# Minibinder design against a DUF2513 protein

The target was a DUF2513 domain-containing protein from Paracoccus alkenifer, or possibly one domain of it.

Target sequence: MEMGACPYVYLWGMPMRRDDDLIRRLMLDFEASQEFLLVCTPHNQSPHEERLKYYHLKLLADAGLLEESGSRGGIFRMTNAGHDFCAAIRDDAAWARTKAAAASVSGVGLSLLRDISMAFLRKKLSDLGVPLD

Starting minibinder: SLEELIENLQKELEELLKMAREGQYKAVKKKLKIYKKKYKETKKLLKQFKKSGAGPPEIVEKFENSMNSIFTHIEAIEMILKANQ

Predicted starting complex, target first:
Amino acid sequence: MEMGACPYVYLWGMPMRRDDDLIRRLMLDFEASQEFLLVCTPHNQSPHEERLKYYHLKLLADAGLLEESGSRGGIFRMTNAGHDFCAAIRDDAAWARTKAAAASVSGVGLSLLRDISMAFLRKKLSDLGVPLD
Amino acid sequence: SLEELIENLQKELEELLKMAREGQYKAVKKKLKIYKKKYKETKKLLKQFKKSGAGPPEIVEKFENSMNSIFTHIEAIEMILKANQ
Repeated sequence: MEMGACPYVYLWGMPMRRDDDLIRRLMLDFEASQEFLLVCTPHNQSPHEERLKYYHLKLLADAGLLEESGSRGGIFRMTNAGHDFCAAIRDDAAWARTKAAAASVSGVGLSLLRDISMAFLRKKLSDLGVPLD
Repeated sequence: SLEELIENLQKELEELLKMAREGQYKAVKKKLKIYKKKYKETKKLLKQFKKSGAGPPEIVEKFENSMNSIFTHIEAIEMILKANQ
């Protein structure tokens, strides 16, 4: 049987699934903090929420919105692309449009979600008369 | 006790990371030297604890996980200090 899109990924025996609203909250909360680095070092005995957070931080790093560092991982900083993403998704209506556009396309990854959000932000600025060149 | 040493060191590094985020770099540098020494000493005690066979594997794993978190906090603090030289 071929592996299709699996709704769950297992981390330390726990089923994990990408939650796009959690992605948004993590990014906006991190940007709003005055913290240079986010430290997240869960393990197989950590609470579910801490492991879920780490899973999403890894996905954000894979997409280039965060950069993970440390010799054992678990240290994150926001990239410039991450800040741009936050700007694109800060408005609730913009986020709703981004999710709706992503839902119209099967198999949307986090990188495409980022690109969709940025496209809507560019369009909104253009519609408001902001020069984009 | 070993557990108490590890728990206290974790709390100390968490507070030190907060101090680094607040920009208290001189105090952080001074305290970090002390806490890195404590980390190395505590790591030696954990190796002796494992070798003795005194604790069940679950307890050894708990202590090792805490020591890994402490090490990562030390790395994060050093990165903040380096970025603000």

All structures and binding effects were computed, not measured.

## Helix 3 at the target's Ser71 and Ile75

Trial 1 changed binder glutamate 75 to aspartate and alanine 76 to lysine. Glu75 had packed against target Gly70 and Ser71, hydrogen-bonding to Ser71's side chain and backbone, while Ala76 had rested on target Ile75. As a result of these substitutions, predicted affinity fell sharply. No reliable pose emerged; a long, charged lysine may have fitted poorly against isoleucine.

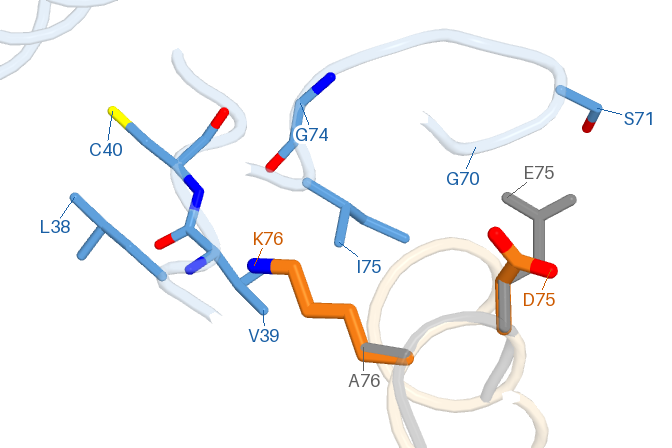
Glutamate 75 to aspartate and alanine 76 to lysine, overlaid on the earlier pose near target Ser71 and Ile75, with old side chains gray, new ones orange and target residues blue. These views use one predicted model apiece and draw its polar contacts as dashes; the text goes by what most predictions agree on, which may be fewer bonds.

Trial 2 changed arginine 21 to asparagine and alanine 76 to glutamate. Arg21, on helix 1, had packed and formed a salt bridge with target Glu35 and hydrogen-bonded to the target's Leu37 backbone; Ala76 had touched target Ile75. The variant showed greatly reduced predicted binding. Its placement was uncertain, and charge at position 76 was again a suspect.

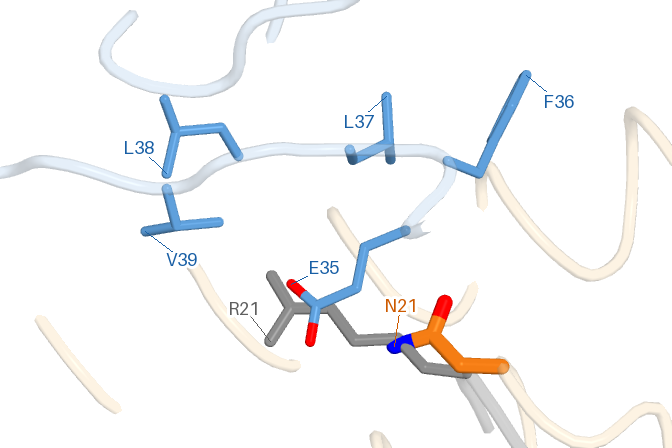
Arginine 21 to asparagine, near target Glu35 and Leu37.

Trial 3 changed glutamate 75 to aspartate, at the target's Ser71, and methionine 79 to leucine. Met79 had packed against target Leu37 and Ile75. For this pair, modelled binding got much worse. Aspartate kept both hydrogen bonds and leucine both packing partners, but glutamate's packing disappeared, as did binder Ser69's hydrogen bond to target Thr41. The shorter acid may have shifted the helix to reach Ser71.

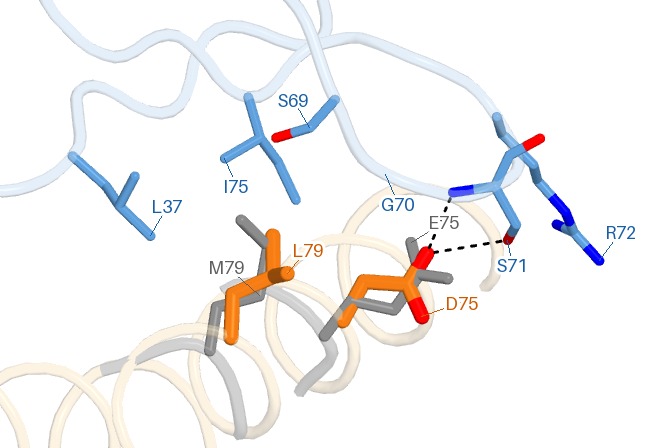
Glutamate 75 to aspartate and methionine 79 to leucine, near target Leu37, Ser71 and Ile75.

Trial 4 changed glutamate 75 to tyrosine, again at target Ser71, and isoleucine 80 to valine. Ile80 had only grazed target Phe36 and Leu37. With these substitutions, predicted affinity dropped steeply. The complex could not be modelled confidently; a bulky ring was plausibly a poor substitute for the carboxylate.

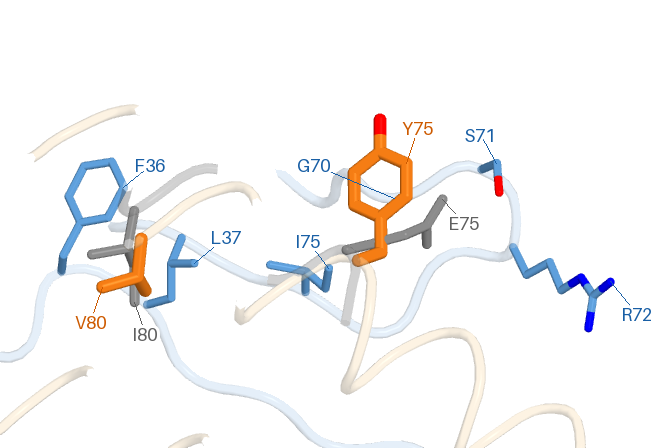
Glutamate 75 to tyrosine and isoleucine 80 to valine, near target Ser71, Phe36 and Leu37.

## The target's Val39–Gln45 stretch

Trial 5 changed leucine 17 to valine and glutamate 61 to glutamine. Leu17 had packed against target Val39, and Glu61 had hydrogen-bonded to target Asn44. The variant showed reduced predicted binding. Neither new residue held a steady contact, and binder Arg21 lost its bond to target Leu37. Valine was probably too short, and the neutral amide a weaker acceptor.

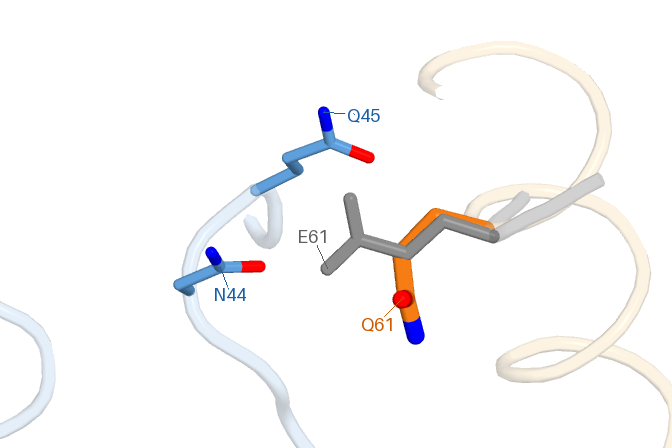
Glutamate 61 to glutamine, near target Asn44 and Gln45.

Trial 6 changed glutamate 61 to glutamine and alanine 76 to valine, the respective partners of target Asn44 and Ile75. Here, computed binding got much worse. Gln61 merely brushed target Gln45, while Val76 touched target Leu37, Val39 and Ile75. Despite the extra contacts, the fall exceeded that of trial 5, which shared Gln61, suggesting that valine crowded a space sized for alanine.

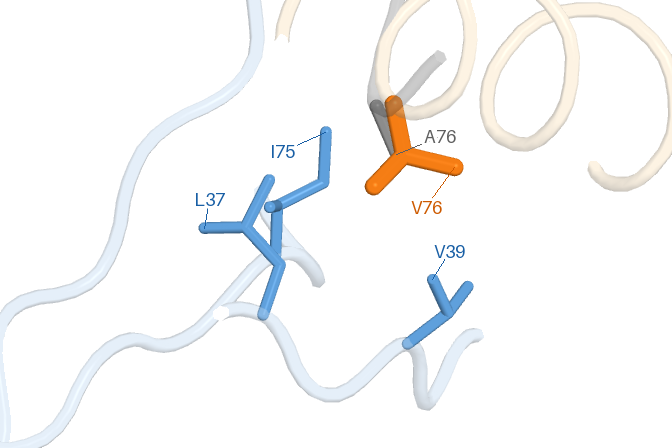
Alanine 76 to valine, among target Leu37, Val39 and Ile75.

Trial 7 changed glutamate 58 to lysine and methionine 79 to arginine. Glu58 had skimmed target Gln45; Met79 had lain against target Leu37 and Ile75. As a result, predicted affinity decreased. Lys58 stayed peripheral, Arg79 hydrogen-bonded to target Ser69, and binder Asn65 gained a bond to target Gln45. These gains perhaps could not offset losing both hydrophobic contacts at position 79.

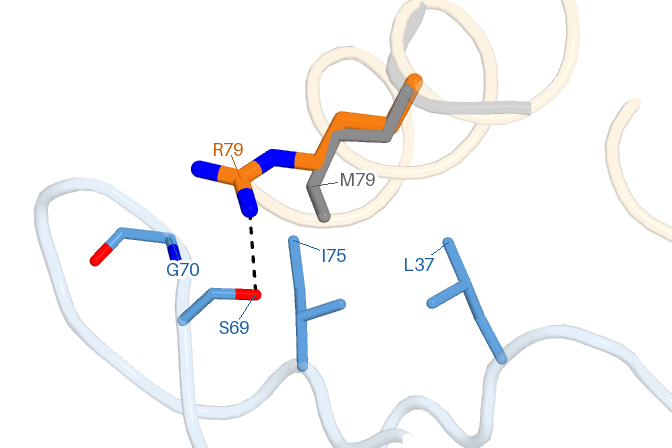
Methionine 79 to arginine, near target Leu37, Ser69 and Ile75.

Trial 8 changed glutamate 61 to phenylalanine and glutamate 75 to arginine. The glutamates had hydrogen-bonded to target Asn44 and Ser71, respectively. The variant showed far weaker predicted binding. It had no dependable pose, possibly because neither new side chain could accept those bonds.

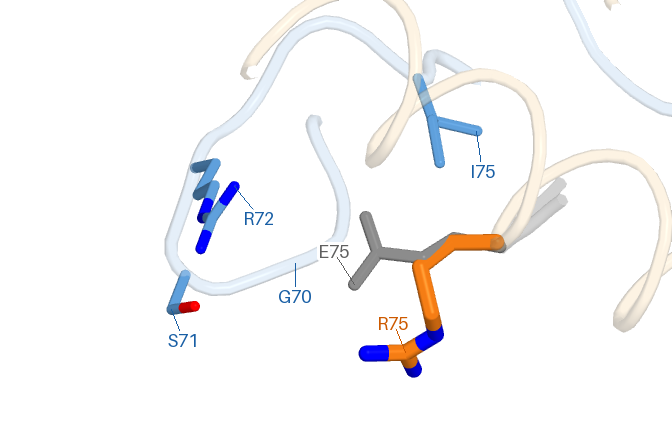
Glutamate 75 to arginine, near target Ser71 and Arg72.

Trial 9 changed lysine 62 to tyrosine and histidine 73 to tyrosine. Lys62 had hardly reached target Gln45, and His73 had packed against target Val39. With this pair, modelled binding got better, and the variant became the incumbent. Tyr62 packed against target His43 and Gln45 and made a backbone hydrogen bond to Gln45, which binder Asn65 also bonded. Tyr73 kept the Val39 contact. At target Arg72, binder Asn68 replaced Phe71 in packing, and binder Lys43's like charge was no longer close. Fuller coverage of the Gln45 loop may have helped, though neither tyrosine was tested alone.

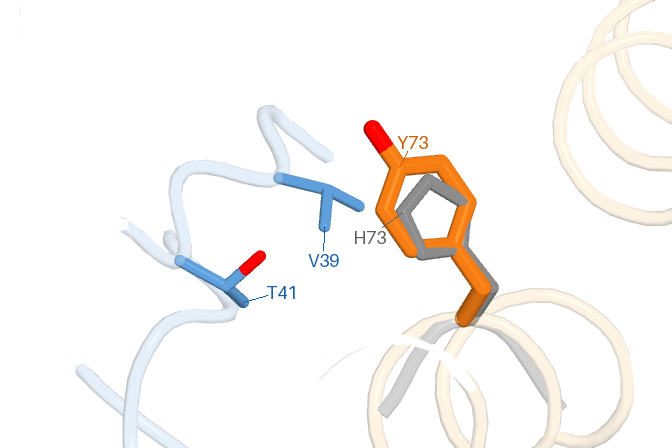
Histidine 73 to tyrosine, near target Val39 and Thr41.

## The target's Gly70–Arg72 loop

Trial 10 changed phenylalanine 71 to tyrosine and glutamate 75 to histidine. In the incumbent, Phe71 had lightly touched target Ser71 and Arg72, while Glu75 had bonded to Ser71. Following these substitutions, predicted affinity decreased sharply. Tyr71 remained marginal, and His75 packed against target Gly70 and Ile75 without bonding to Ser71. Binder Glu58 and Asn65 also lost their bonds to target Gln45, suggesting a disturbance along the helix.

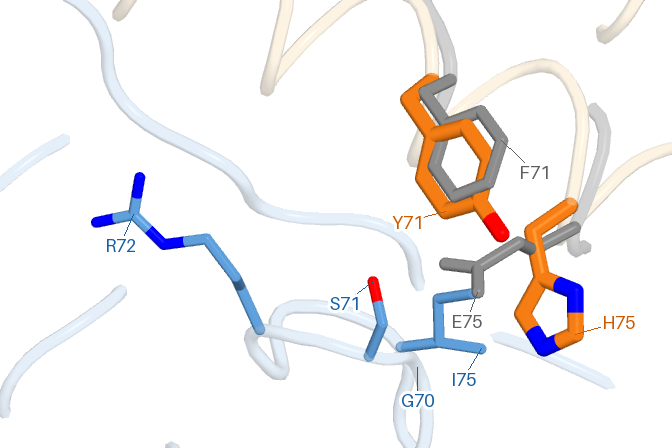
Phenylalanine 71 to tyrosine and glutamate 75 to histidine, near target Gly70, Ser71 and Ile75.

Trial 11 changed glutamate 58 to serine and glutamate 75 to threonine. Glu58 had made a backbone hydrogen bond to target Gln45, and Glu75 had gripped target Ser71. The variant showed much poorer predicted binding. Ser58 had no lasting contact, Thr75 touched only target Ile75, and binder Asn65 lost its Gln45 bond. Threonine probably lacked both the reach and the charge for Ser71.

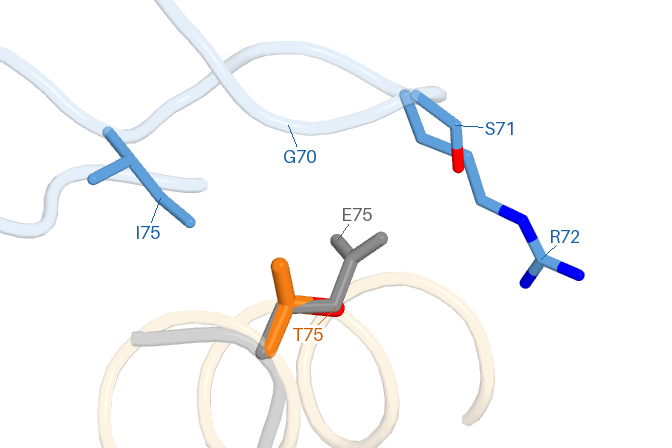
Glutamate 75 to threonine, near target Ser71 and Ile75.

## Helix 1 and the target's Glu35–Leu37 loop

Trial 12 changed arginine 21 to glutamine and methionine 79 to glutamine. Arg21 had engaged target Glu35 and the Leu37 backbone; Met79 had packed against target Leu37 and Ile75. For these substitutions, computed binding got better, giving a new incumbent. Gln21 lost the salt bridge but still packed against Glu35 and hydrogen-bonded to the target's Phe36 and Leu37 backbone. Gln79 kept Leu37 and traded Ile75 for a bond to target Ser69, while binder Ala83 left Phe36. Amides, which both donate and accept hydrogen bonds, apparently suited these sites, although their contributions were not separated.

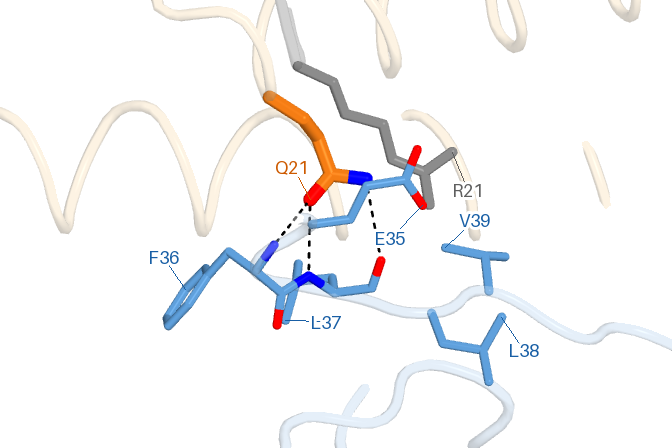
Arginine 21 to glutamine, near target Glu35, Phe36 and Leu37.

Trial 13 changed glutamate 4 to serine and valine 28 to alanine, on helices 1 and 2. Neither had steadily touched the target. After these substitutions, predicted affinity roughly held, and the incumbent stayed. The new residues also lay off the interface, which likely explained the tolerance.

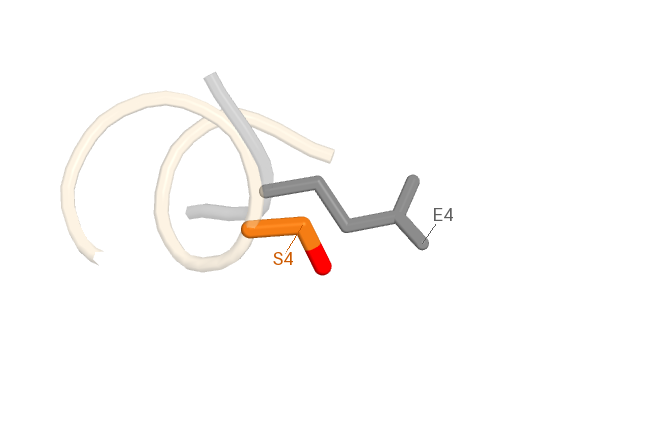
Glutamate 4 to serine, with no target residue near enough to draw.

Trial 14 changed glutamine 21 to asparagine and tyrosine 73 to glutamate. Gln21 had packed against target Glu35 and bonded to the backbone beside it; Tyr73 had covered target Val39. The variant showed reduced predicted binding. Both packing contacts survived, but the backbone bonds vanished and binder Leu17 left Val39, although Gln79 gained target Ile75. Asparagine was probably too short, and a carboxylate ill suited to valine.

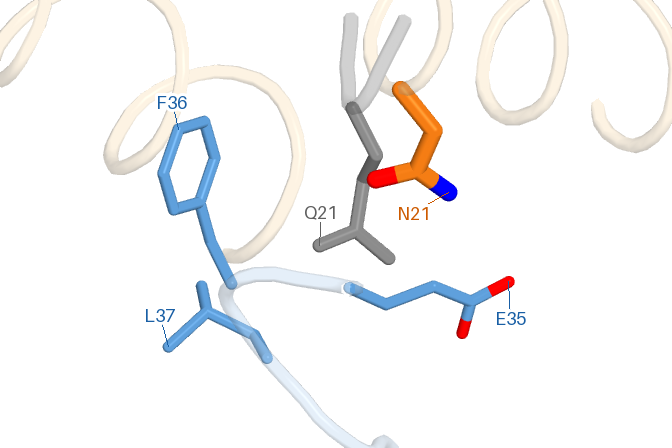
Glutamine 21 to asparagine, near target Glu35, Phe36 and Leu37.

## Helix 3 between the target's Thr41 and Ile75

Trial 15 changed threonine 72 to valine and glutamine 79 to leucine. Thr72 had packed against target Thr41 and Ile75; Gln79 had touched target Leu37 and bonded to target Ser69. Here, modelled binding stayed about where it was, and the incumbent was retained. Val72 kept both contacts, suggesting that shape mattered more than the hydroxyl. Leu79 packed only against target Ile75, which may have compensated for glutamine's lost contacts.

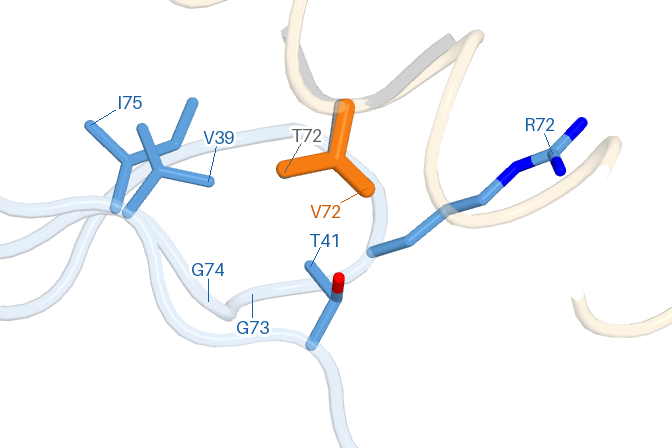
Threonine 72 to valine, near target Thr41 and Ile75.

Trial 16 changed threonine 72 to asparagine and tyrosine 73 to leucine, the partners of target Thr41 and Ile75 and of target Val39, respectively. As a result, predicted affinity decreased. Asn72 kept Thr41 and bonded to the target's Gly73 backbone but lost Ile75; Leu73 still touched Val39. Losing the branched side chain or the aromatic ring may have loosened the packing.

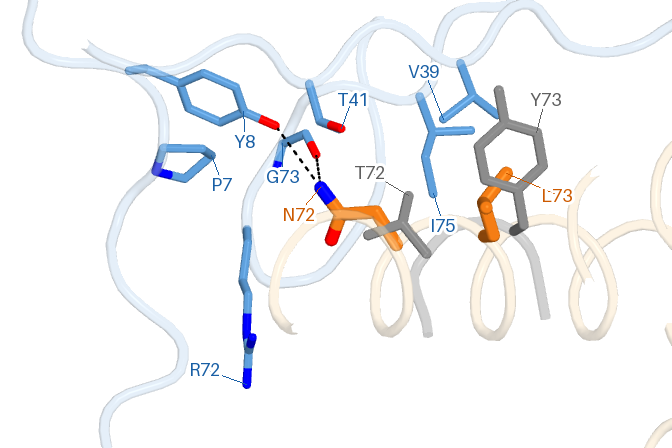
Threonine 72 to asparagine and tyrosine 73 to leucine, near target Val39, Thr41, Gly73 and Ile75.

## What the predictions favored

The best design came from trial 12 and carried Gln21, Tyr62, Tyr73 and Gln79. It had a confidently modelled interface and far better predicted binding than the start.

Final sequence: SLEELIENLQKELEELLKMAQEGQYKAVKKKLKIYKKKYKETKKLLKQFKKSGAGPPEIVEYFENSMNSIFTYIEAIEQILKANQ

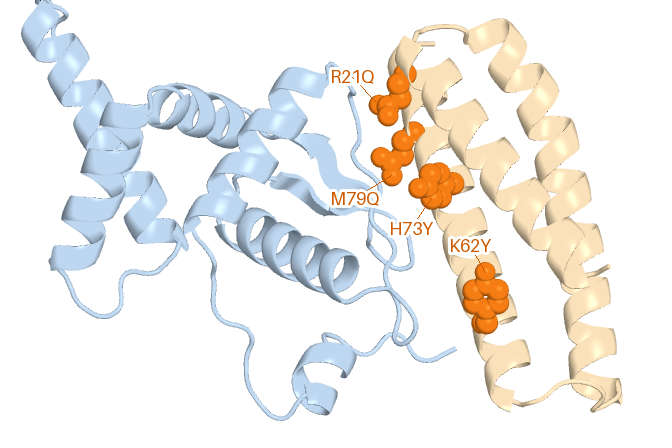
The final complex, with the target pale blue, the binder pale orange and the substituted side chains as orange spheres.

Because substitutions came in pairs, each positional preference was an inference. The predictions favored a binder whose helix 3 held Glu75 at the target's Ser71: every variant replacing it fared far worse, even with aspartate. Against the target's hydrophobic Leu37, Val39 and Ile75, they favored a small Ala76, a branched threonine or valine at 72, Leu17 and an aromatic Tyr73, with glutamine or leucine at 79.

Along the target's His43–Gln45 loop, the favored binder offered Glu61, Tyr62 and Asn65, while its Asn68 and Ser69 bonded to target Arg72 and Thr41. On helix 1, Gln21 reached the target's Phe36–Leu37 backbone without needing a salt bridge. The predictions argued against bulk or charge at 76, charge at 73 or 79, shorter side chains at 17 or 21, and removing either carboxylate at 61 or 75.